# Redesigning a minibinder for a Nocardia roadblock/LC7 protein

Our target is a roadblock/LC7 domain-containing protein from Nocardia tengchongensis.

Target sequence: MQTDYSINNQQPDIVIAAVNTYLSALRRTVPHLLGSIVSAPDGLLIAEDLPDYLEPTAIAALAAAQTALTQRFAITAHGVDLHNVVIHCHRTGAIVIYPIGESASLTMIVTVDAAIDRIHREAQPVLFNLGQLLALPTTPTLYEH

Starting minibinder: MSEEEEEILNYAPMVFMGILRNNAAKVDEGVSKIEERAKQGSEFARFMLEDIKDLVDKFRRSQ

Predicted structure:
Amino acid sequence: MQTDYSINNQQPDIVIAAVNTYLSALRRTVPHLLGSIVSAPDGLLIAEDLPDYLEPTAIAALAAAQTALTQRFAITAHGVDLHNVVIHCHRTGAIVIYPIGESASLTMIVTVDAAIDRIHREAQPVLFNLGQLLALPTTPTLYEH
Amino acid sequence: MSEEEEEILNYAPMVFMGILRNNAAKVDEGVSKIEERAKQGSEFARFMLEDIKDLVDKFRRSQ
Repeated sequence: MQTDYSINNQQPDIVIAAVNTYLSALRRTVPHLLGSIVSAPDGLLIAEDLPDYLEPTAIAALAAAQTALTQRFAITAHGVDLHNVVIHCHRTGAIVIYPIGESASLTMIVTVDAAIDRIHREAQPVLFNLGQLLALPTTPTLYEH
Repeated sequence: MSEEEEEILNYAPMVFMGILRNNAAKVDEGVSKIEERAKQGSEFARFMLEDIKDLVDKFRRSQ
């Protein structure tokens, strides 16, 4: 009988490290990105790459609330799942939120110089990889019970 | 993100999947693919190797 230590210790650390790698990729490739965060639907912070003046837990909670409300709007008005949320902040920039399946959301905070159409294009490779990571089934080989 | 950067980004799941499945060969293959692009001059690949280094080192020590 194998212990649960190995599964628990490896899986959460690995997932967080993988998400951090994808946030770093955004930092390096997306112009005018102030920062980004991945959070759960209940507002739990999963990972962040934010400037010091932004509080990650507050951003995560706001992203969860915004996504939940906007998802209800999309279903009520159009009968479809939410694709994304774009919040234009006068003279300072924008906040862009992408649901990642039912497991998480990616929030990107960008300056006024960012072209939102470009943000959507640049986010897609990361969104695809985050979706694959967070949807991966745990296939037991060495840790079956 | 360029096509090259996107391709390099897509090797990262090979590393992460290999670690999650305790598959050292898959981890080594993924790392090797990223290393090839770094040797060819990709700064993005070089940075990605830095990002995953501690995770890969920890995994290899556990083997």

Every structure and binding effect we discuss is inferred by computation, not observed in an experiment.

## Round 1: Ala12Gln and Ile19Asn

We begin with Ala12Gln and Ile19Asn in the binder's first helix, and the design ranks far lower. In the starting parent sequence, Ala12 rests against the target's Tyr22 and Ile19 against its Ile14. The variant has no reliable placement on the target. Polar amides may suit these hydrophobic contacts poorly, though we cannot separate the swaps.

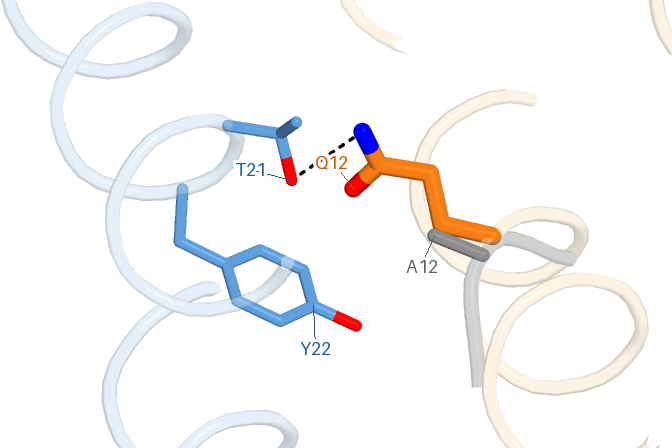
Ala12Gln near the target's Thr21 and Tyr22, with the old side chain gray, the new one orange and target residues blue. Dashes in these pictures mark polar contacts in a single prediction; the text follows the consensus of the predictions, so the two can differ.

## Round 2: Met1Arg

Met1Arg, at the binder's N-terminus, is predicted to weaken binding. Methionine touches the target's Thr29 and Pro125. Arginine gives up Pro125 but hydrogen-bonds to Thr29 and forms a salt bridge with Glu122. Meanwhile, the binder's Leu9 loses the target's Tyr22, Pro125 and Val126, which perhaps outweighs the gains.

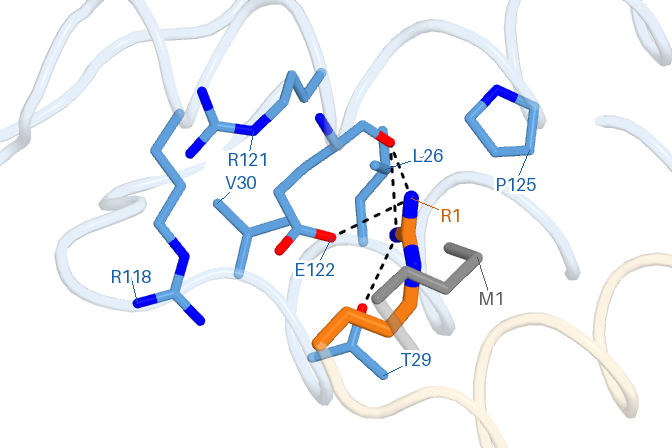
Met1Arg with the target's Thr29, Glu122 and Pro125.

## Round 3: Leu55Ser

With Leu55Ser, in the binder's third helix, the modelled interface improves greatly. Leucine presses against the target's Ile14 and Ala17, whereas serine only grazes them. The binder's Pro13 now reaches the target's Tyr22 and Asn129, and its Phe16 trades Tyr22 for Ala17. Removing bulk may let the first helix settle better. This becomes the parent sequence.

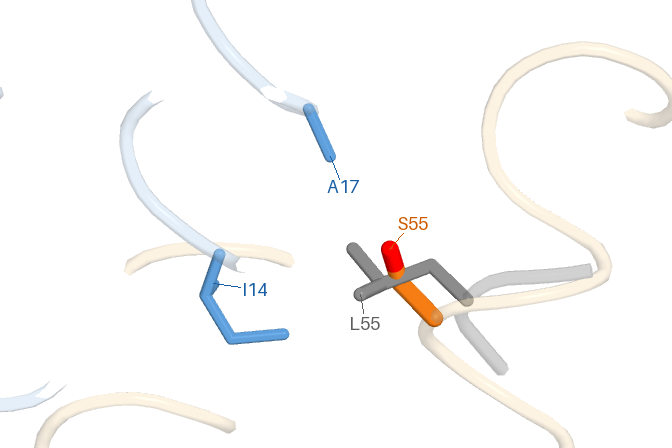
Leu55Ser beside the target's Ile14 and Ala17.

## Round 4: Met1Glu, Glu6His and Ser55Trp

Together, Met1Glu, Glu6His and Ser55Trp are far inferior by the score, and the binder's position becomes uncertain. In the parent sequence, Met1 and Glu6 both touch the target's Pro125. Tryptophan could crowd the target's Ile14 and Ala17, and Glu1 could repel its Glu122, but neither idea is tested alone.

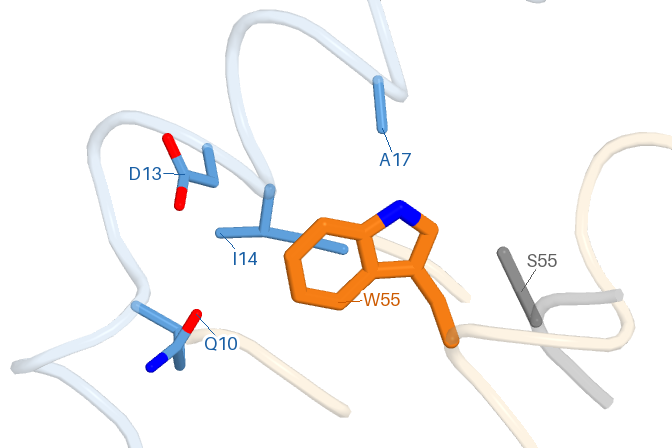
Ser55Trp with the target's Gln10, Asp13, Ile14 and Ala17.

## Round 5: Glu6Arg and Phe16Leu

Pairing Glu6Arg with Phe16Leu is expected to reduce affinity sharply. No dependable complex emerges, so we have only the old contacts to go on. The binder's Phe16 spreads over the target's Ala17, Ala18 and Thr21, a surface leucine may cover less well. The charge reversal beside the target's Pro125 could also contribute.

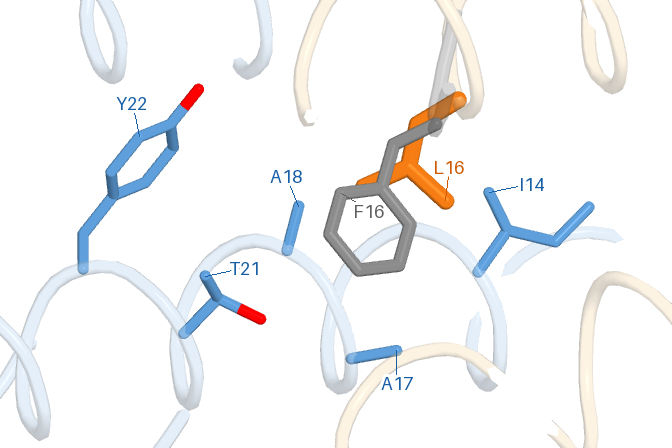
Phe16Leu with the target's Ala17, Ala18, Thr21 and Tyr22.

## Round 6: Met48Glu, Asp51Ser and Ile52Phe

Next come Met48Glu, Asp51Ser and Ile52Phe, all in the third helix, and the design ranks much lower, without a trustworthy binding mode. Serine cannot make Asp51's salt bridge to the target's Arg28. Met48 and Ile52 only brush the target's Thr21, so replacing them may instead disturb the binder's own packing.

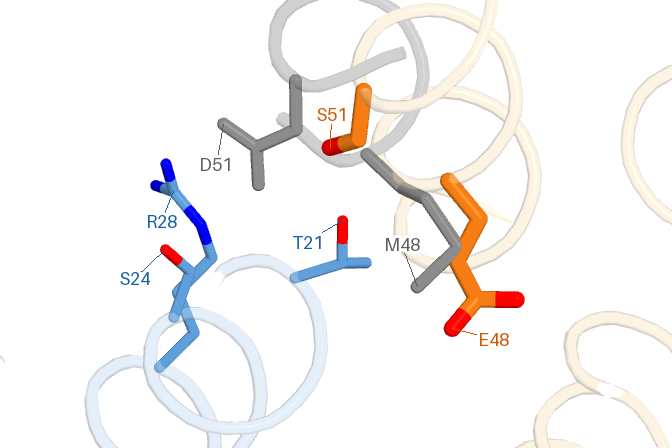
Asp51Ser and Met48Glu near the target's Thr21, Ser24 and Arg28.

## Round 7: Met1Asn, Phe16Tyr and Phe47Leu

Under Met1Asn, Phe16Tyr and Phe47Leu, the modelled interface deteriorates badly. Tyr16 keeps phenylalanine's contacts and adds a hydrogen bond to the target's Thr21, while Leu47 still meets its Arg28. However, Asn1 lets go of the target, and the binder's Leu9 and Met17 lose the target's Pro125 and Leu133, respectively. The lost packing may matter more than the added bond.

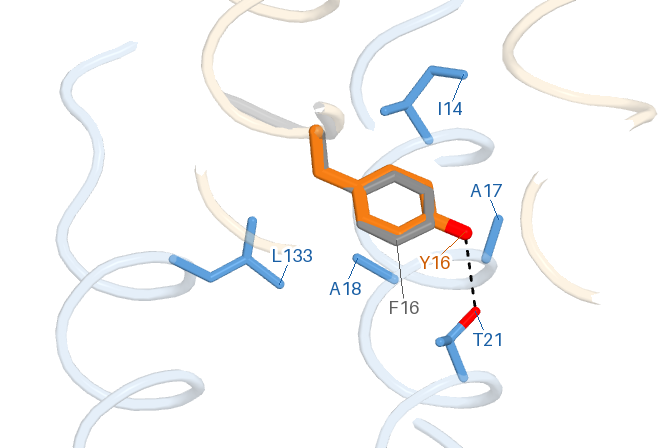
Phe16Tyr, with the old binder laid onto the new pose, near the target's Ala17, Ala18 and Thr21.

## Round 8: Phe44Tyr

Phe44Tyr adds just a hydroxyl to the third helix, and it ranks lower. The ring still lies against the target's Ala25 and Thr29, and now reaches Arg28 too. These contacts do not explain the decline.

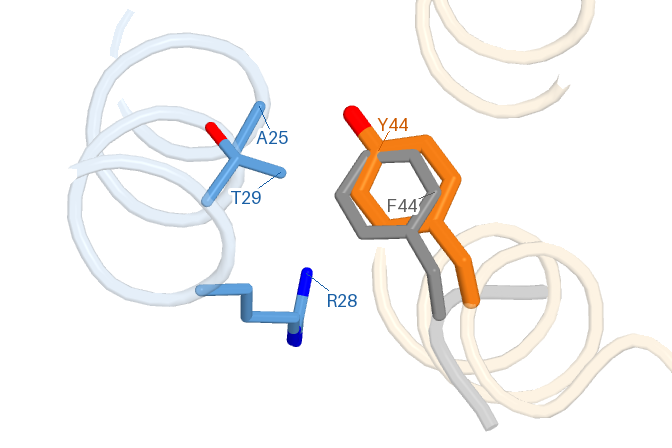
Phe44Tyr with the target's Ala25, Arg28 and Thr29.

## Round 9: Met48Tyr

On its own, Met48Tyr is predicted to weaken binding severely, leaving the docking unresolved. Methionine hardly reaches the target's Thr21, so there is little direct contact to lose. Since glutamate here was also part of a large drop, I suspect this position needs a flexible, nonpolar side chain.

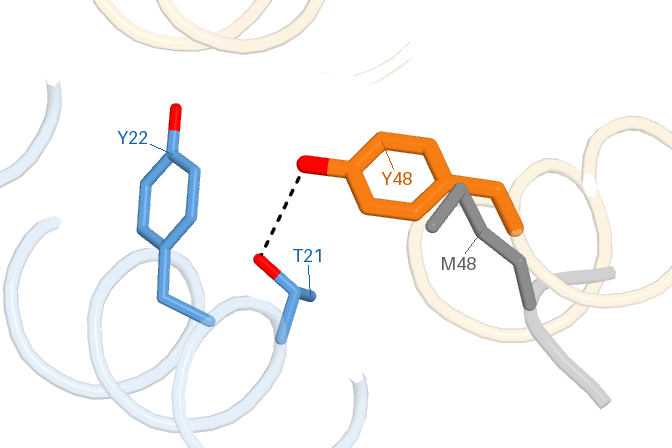
Met48Tyr near the target's Thr21 and Tyr22.

## Round 10: Glu5Thr, Leu9Tyr and Phe47Arg

The combination of Glu5Thr, Leu9Tyr and Phe47Arg is inferior by the score. Tyr9 extends leucine's reach to the target's Ala25 and Val126. But Thr5 loosens the contact with its Thr29, the binder's Asn10 loses a hydrogen bond to the target's Asn129, and Arg47 puts positive charge beside the target's Arg28. That repulsion is a plausible cost.

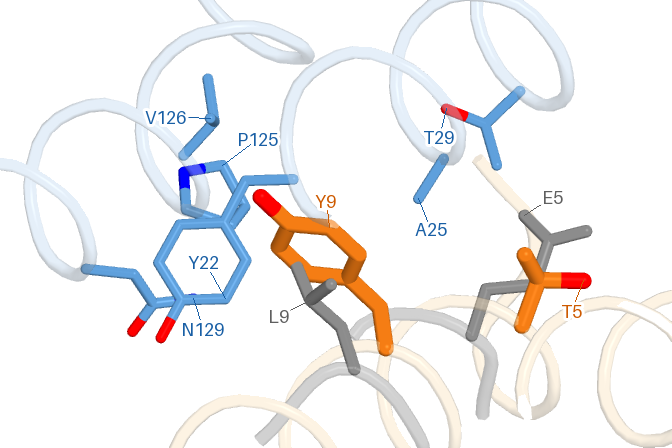
Leu9Tyr and Glu5Thr with the target's Tyr22, Ala25, Thr29, Pro125 and Val126.

## Round 11: Asp51Glu

Asp51Glu is expected to reduce affinity. The binder's residue keeps its charge and still touches the target's Thr21, but the salt bridge to Arg28 disappears, and extra packing nearby apparently does not compensate. One more methylene may put the carboxylate out of position.

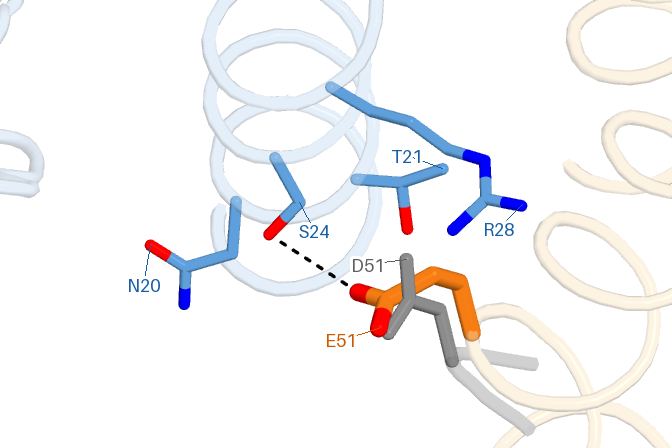
Asp51Glu with the target's Thr21, Ser24 and Arg28.

## Round 12: Ile19Val and Lys58Glu

With Ile19Val and Lys58Glu, the design ranks far lower. Valine still touches the target's Ile14, although the neighbouring binder residue, Leu20, loses the target's Val15. Lys58 forms a salt bridge with the target's Asp13, whereas glutamate makes no lasting contact. Losing that pairing is a likely contributor, but the shorter valine may share the responsibility.

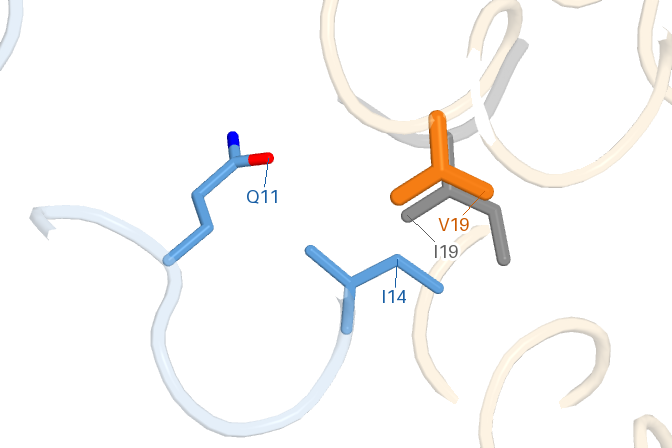
Ile19Val beside the target's Gln11 and Ile14.

## Round 13: Glu6Val, Leu9Tyr and Pro13Gln

Glu6Val, Leu9Tyr and Pro13Gln, all in the first helix, are together predicted to strengthen binding. Val6 only skims the target's Pro125. Tyr9 lies across the target's Tyr22, Ala25 and Val126, with a backbone hydrogen bond to its Asn129.

Where proline simply touches the target's Tyr22 and Asn129, Gln13 hydrogen-bonds to Tyr22, Gln132 and the backbone of Asn129, and leans on Leu133. Glutamine also restores the backbone NH that proline lacks, which may steady the helix. No swap is isolated, and we carry all three into the parent sequence.

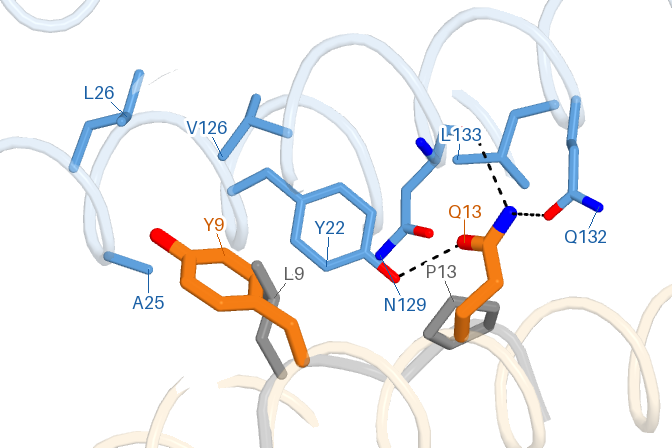
Leu9Tyr and Pro13Gln with the target's Tyr22, Ala25, Val126, Asn129, Gln132 and Leu133.

## Round 14: Val6Glu and Phe47Asp

Val6Glu and Phe47Asp give a design that is superior by the score. The restored Glu6 has no stable partner on the target. Asp47 keeps phenylalanine's contact with the target's Arg28 and adds a salt bridge, alongside that of the binder's Asp51. Charge pairing is the likelier explanation, though the swaps come together. The binder's Glu5 now sits near the target's like-charged Glu122. Both swaps join the parent sequence.

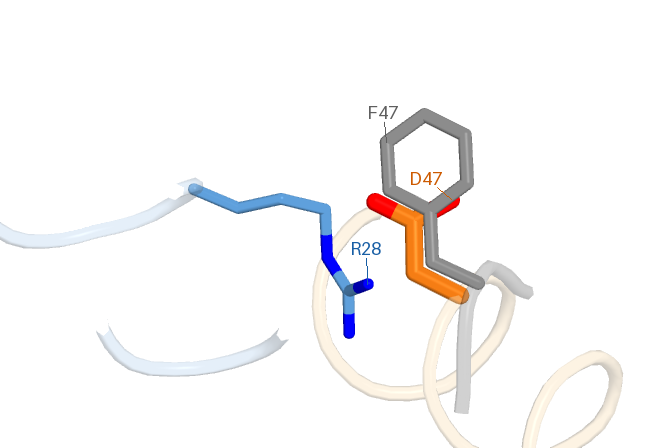
Phe47Asp beside the target's Arg28.

## Round 15: Met1Phe, Tyr9His and Phe44Leu

When we combine Met1Phe, Tyr9His and Phe44Leu, the modelled interface deteriorates. Phe1 keeps the target's Pro125 and gains Glu122. But His9 retains only the target's Tyr22, losing Ala25, Pro125, Val126 and the bond to Asn129, and Leu44 also loses Ala25. The smaller side chains probably leave this patch underfilled.

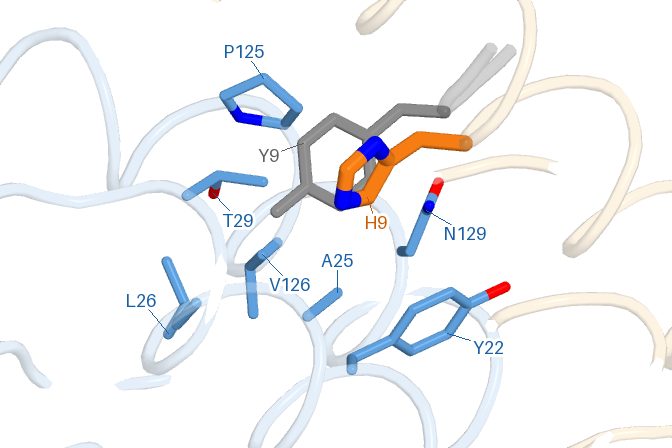
Tyr9His with the target's Tyr22, Ala25, Pro125, Val126 and Asn129.

## Round 16: Phe16Ile, Ile19Val and Asp47Leu

Phe16Ile, Ile19Val and Asp47Leu rank far lower, with no convincing arrangement of the complex. The swaps remove the ring covering the target's Ala17, Ala18, Thr21 and Tyr22, shorten the side chain facing its Ile14, and take a negative charge away from its Arg28. Any of these could contribute.

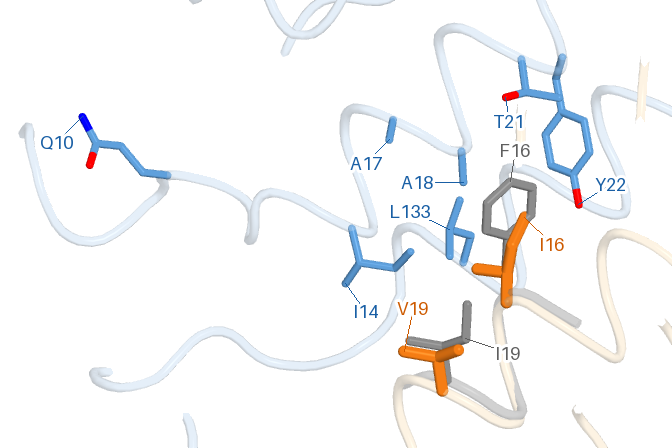
Phe16Ile and Ile19Val with the target's Ile14, Ala17, Ala18, Thr21 and Tyr22.

## The resulting design

The best design is the parent sequence from round 14. It carries Leu9Tyr, Pro13Gln, Phe47Asp and Leu55Ser, ranks far higher than the start, and has a confidently predicted interface.

Final sequence: MSEEEEEIYNYAQMVFMGILRNNAAKVDEGVSKIEERAKQGSEFARDMLEDIKDSVDKFRRSQ

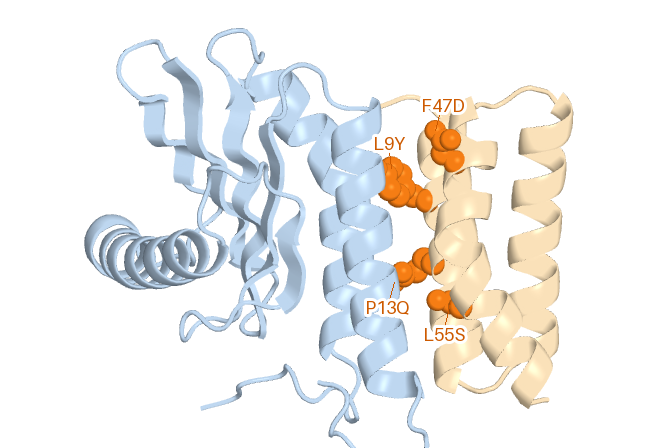
The whole final complex, with the target pale blue, the binder pale orange and side chains that differ from the start as orange spheres.

## What this target wants

Along the binder's first helix, the predictions favor tyrosine at position 9, over the target's Tyr22, Ala25, Pro125 and Val126, and glutamine at 13, bonding to its Tyr22, Asn129 and Gln132. They favor keeping Phe16 over the target's Ala17, Ala18 and Thr21, and Ile19 against its Ile14, with the binder's Met17 and Leu20 providing further nonpolar contact. These preferences rest largely on combined swaps.

Along the third helix, they favor aspartates at 47 and 51 facing the target's Arg28, phenylalanine at 44, methionine at 48 and a small serine at 55. Lys58 also seems worth keeping, although in the final model it touches the target's Gln10 instead of pairing with its Asp13.

Single swaps argue against arginine at binder position 1, tyrosine at 44 or 48, and glutamate at 51. More tentatively, the predictions disfavor polar residues at 12 and 19, tryptophan at 55, and positive charge beside the target's Arg28.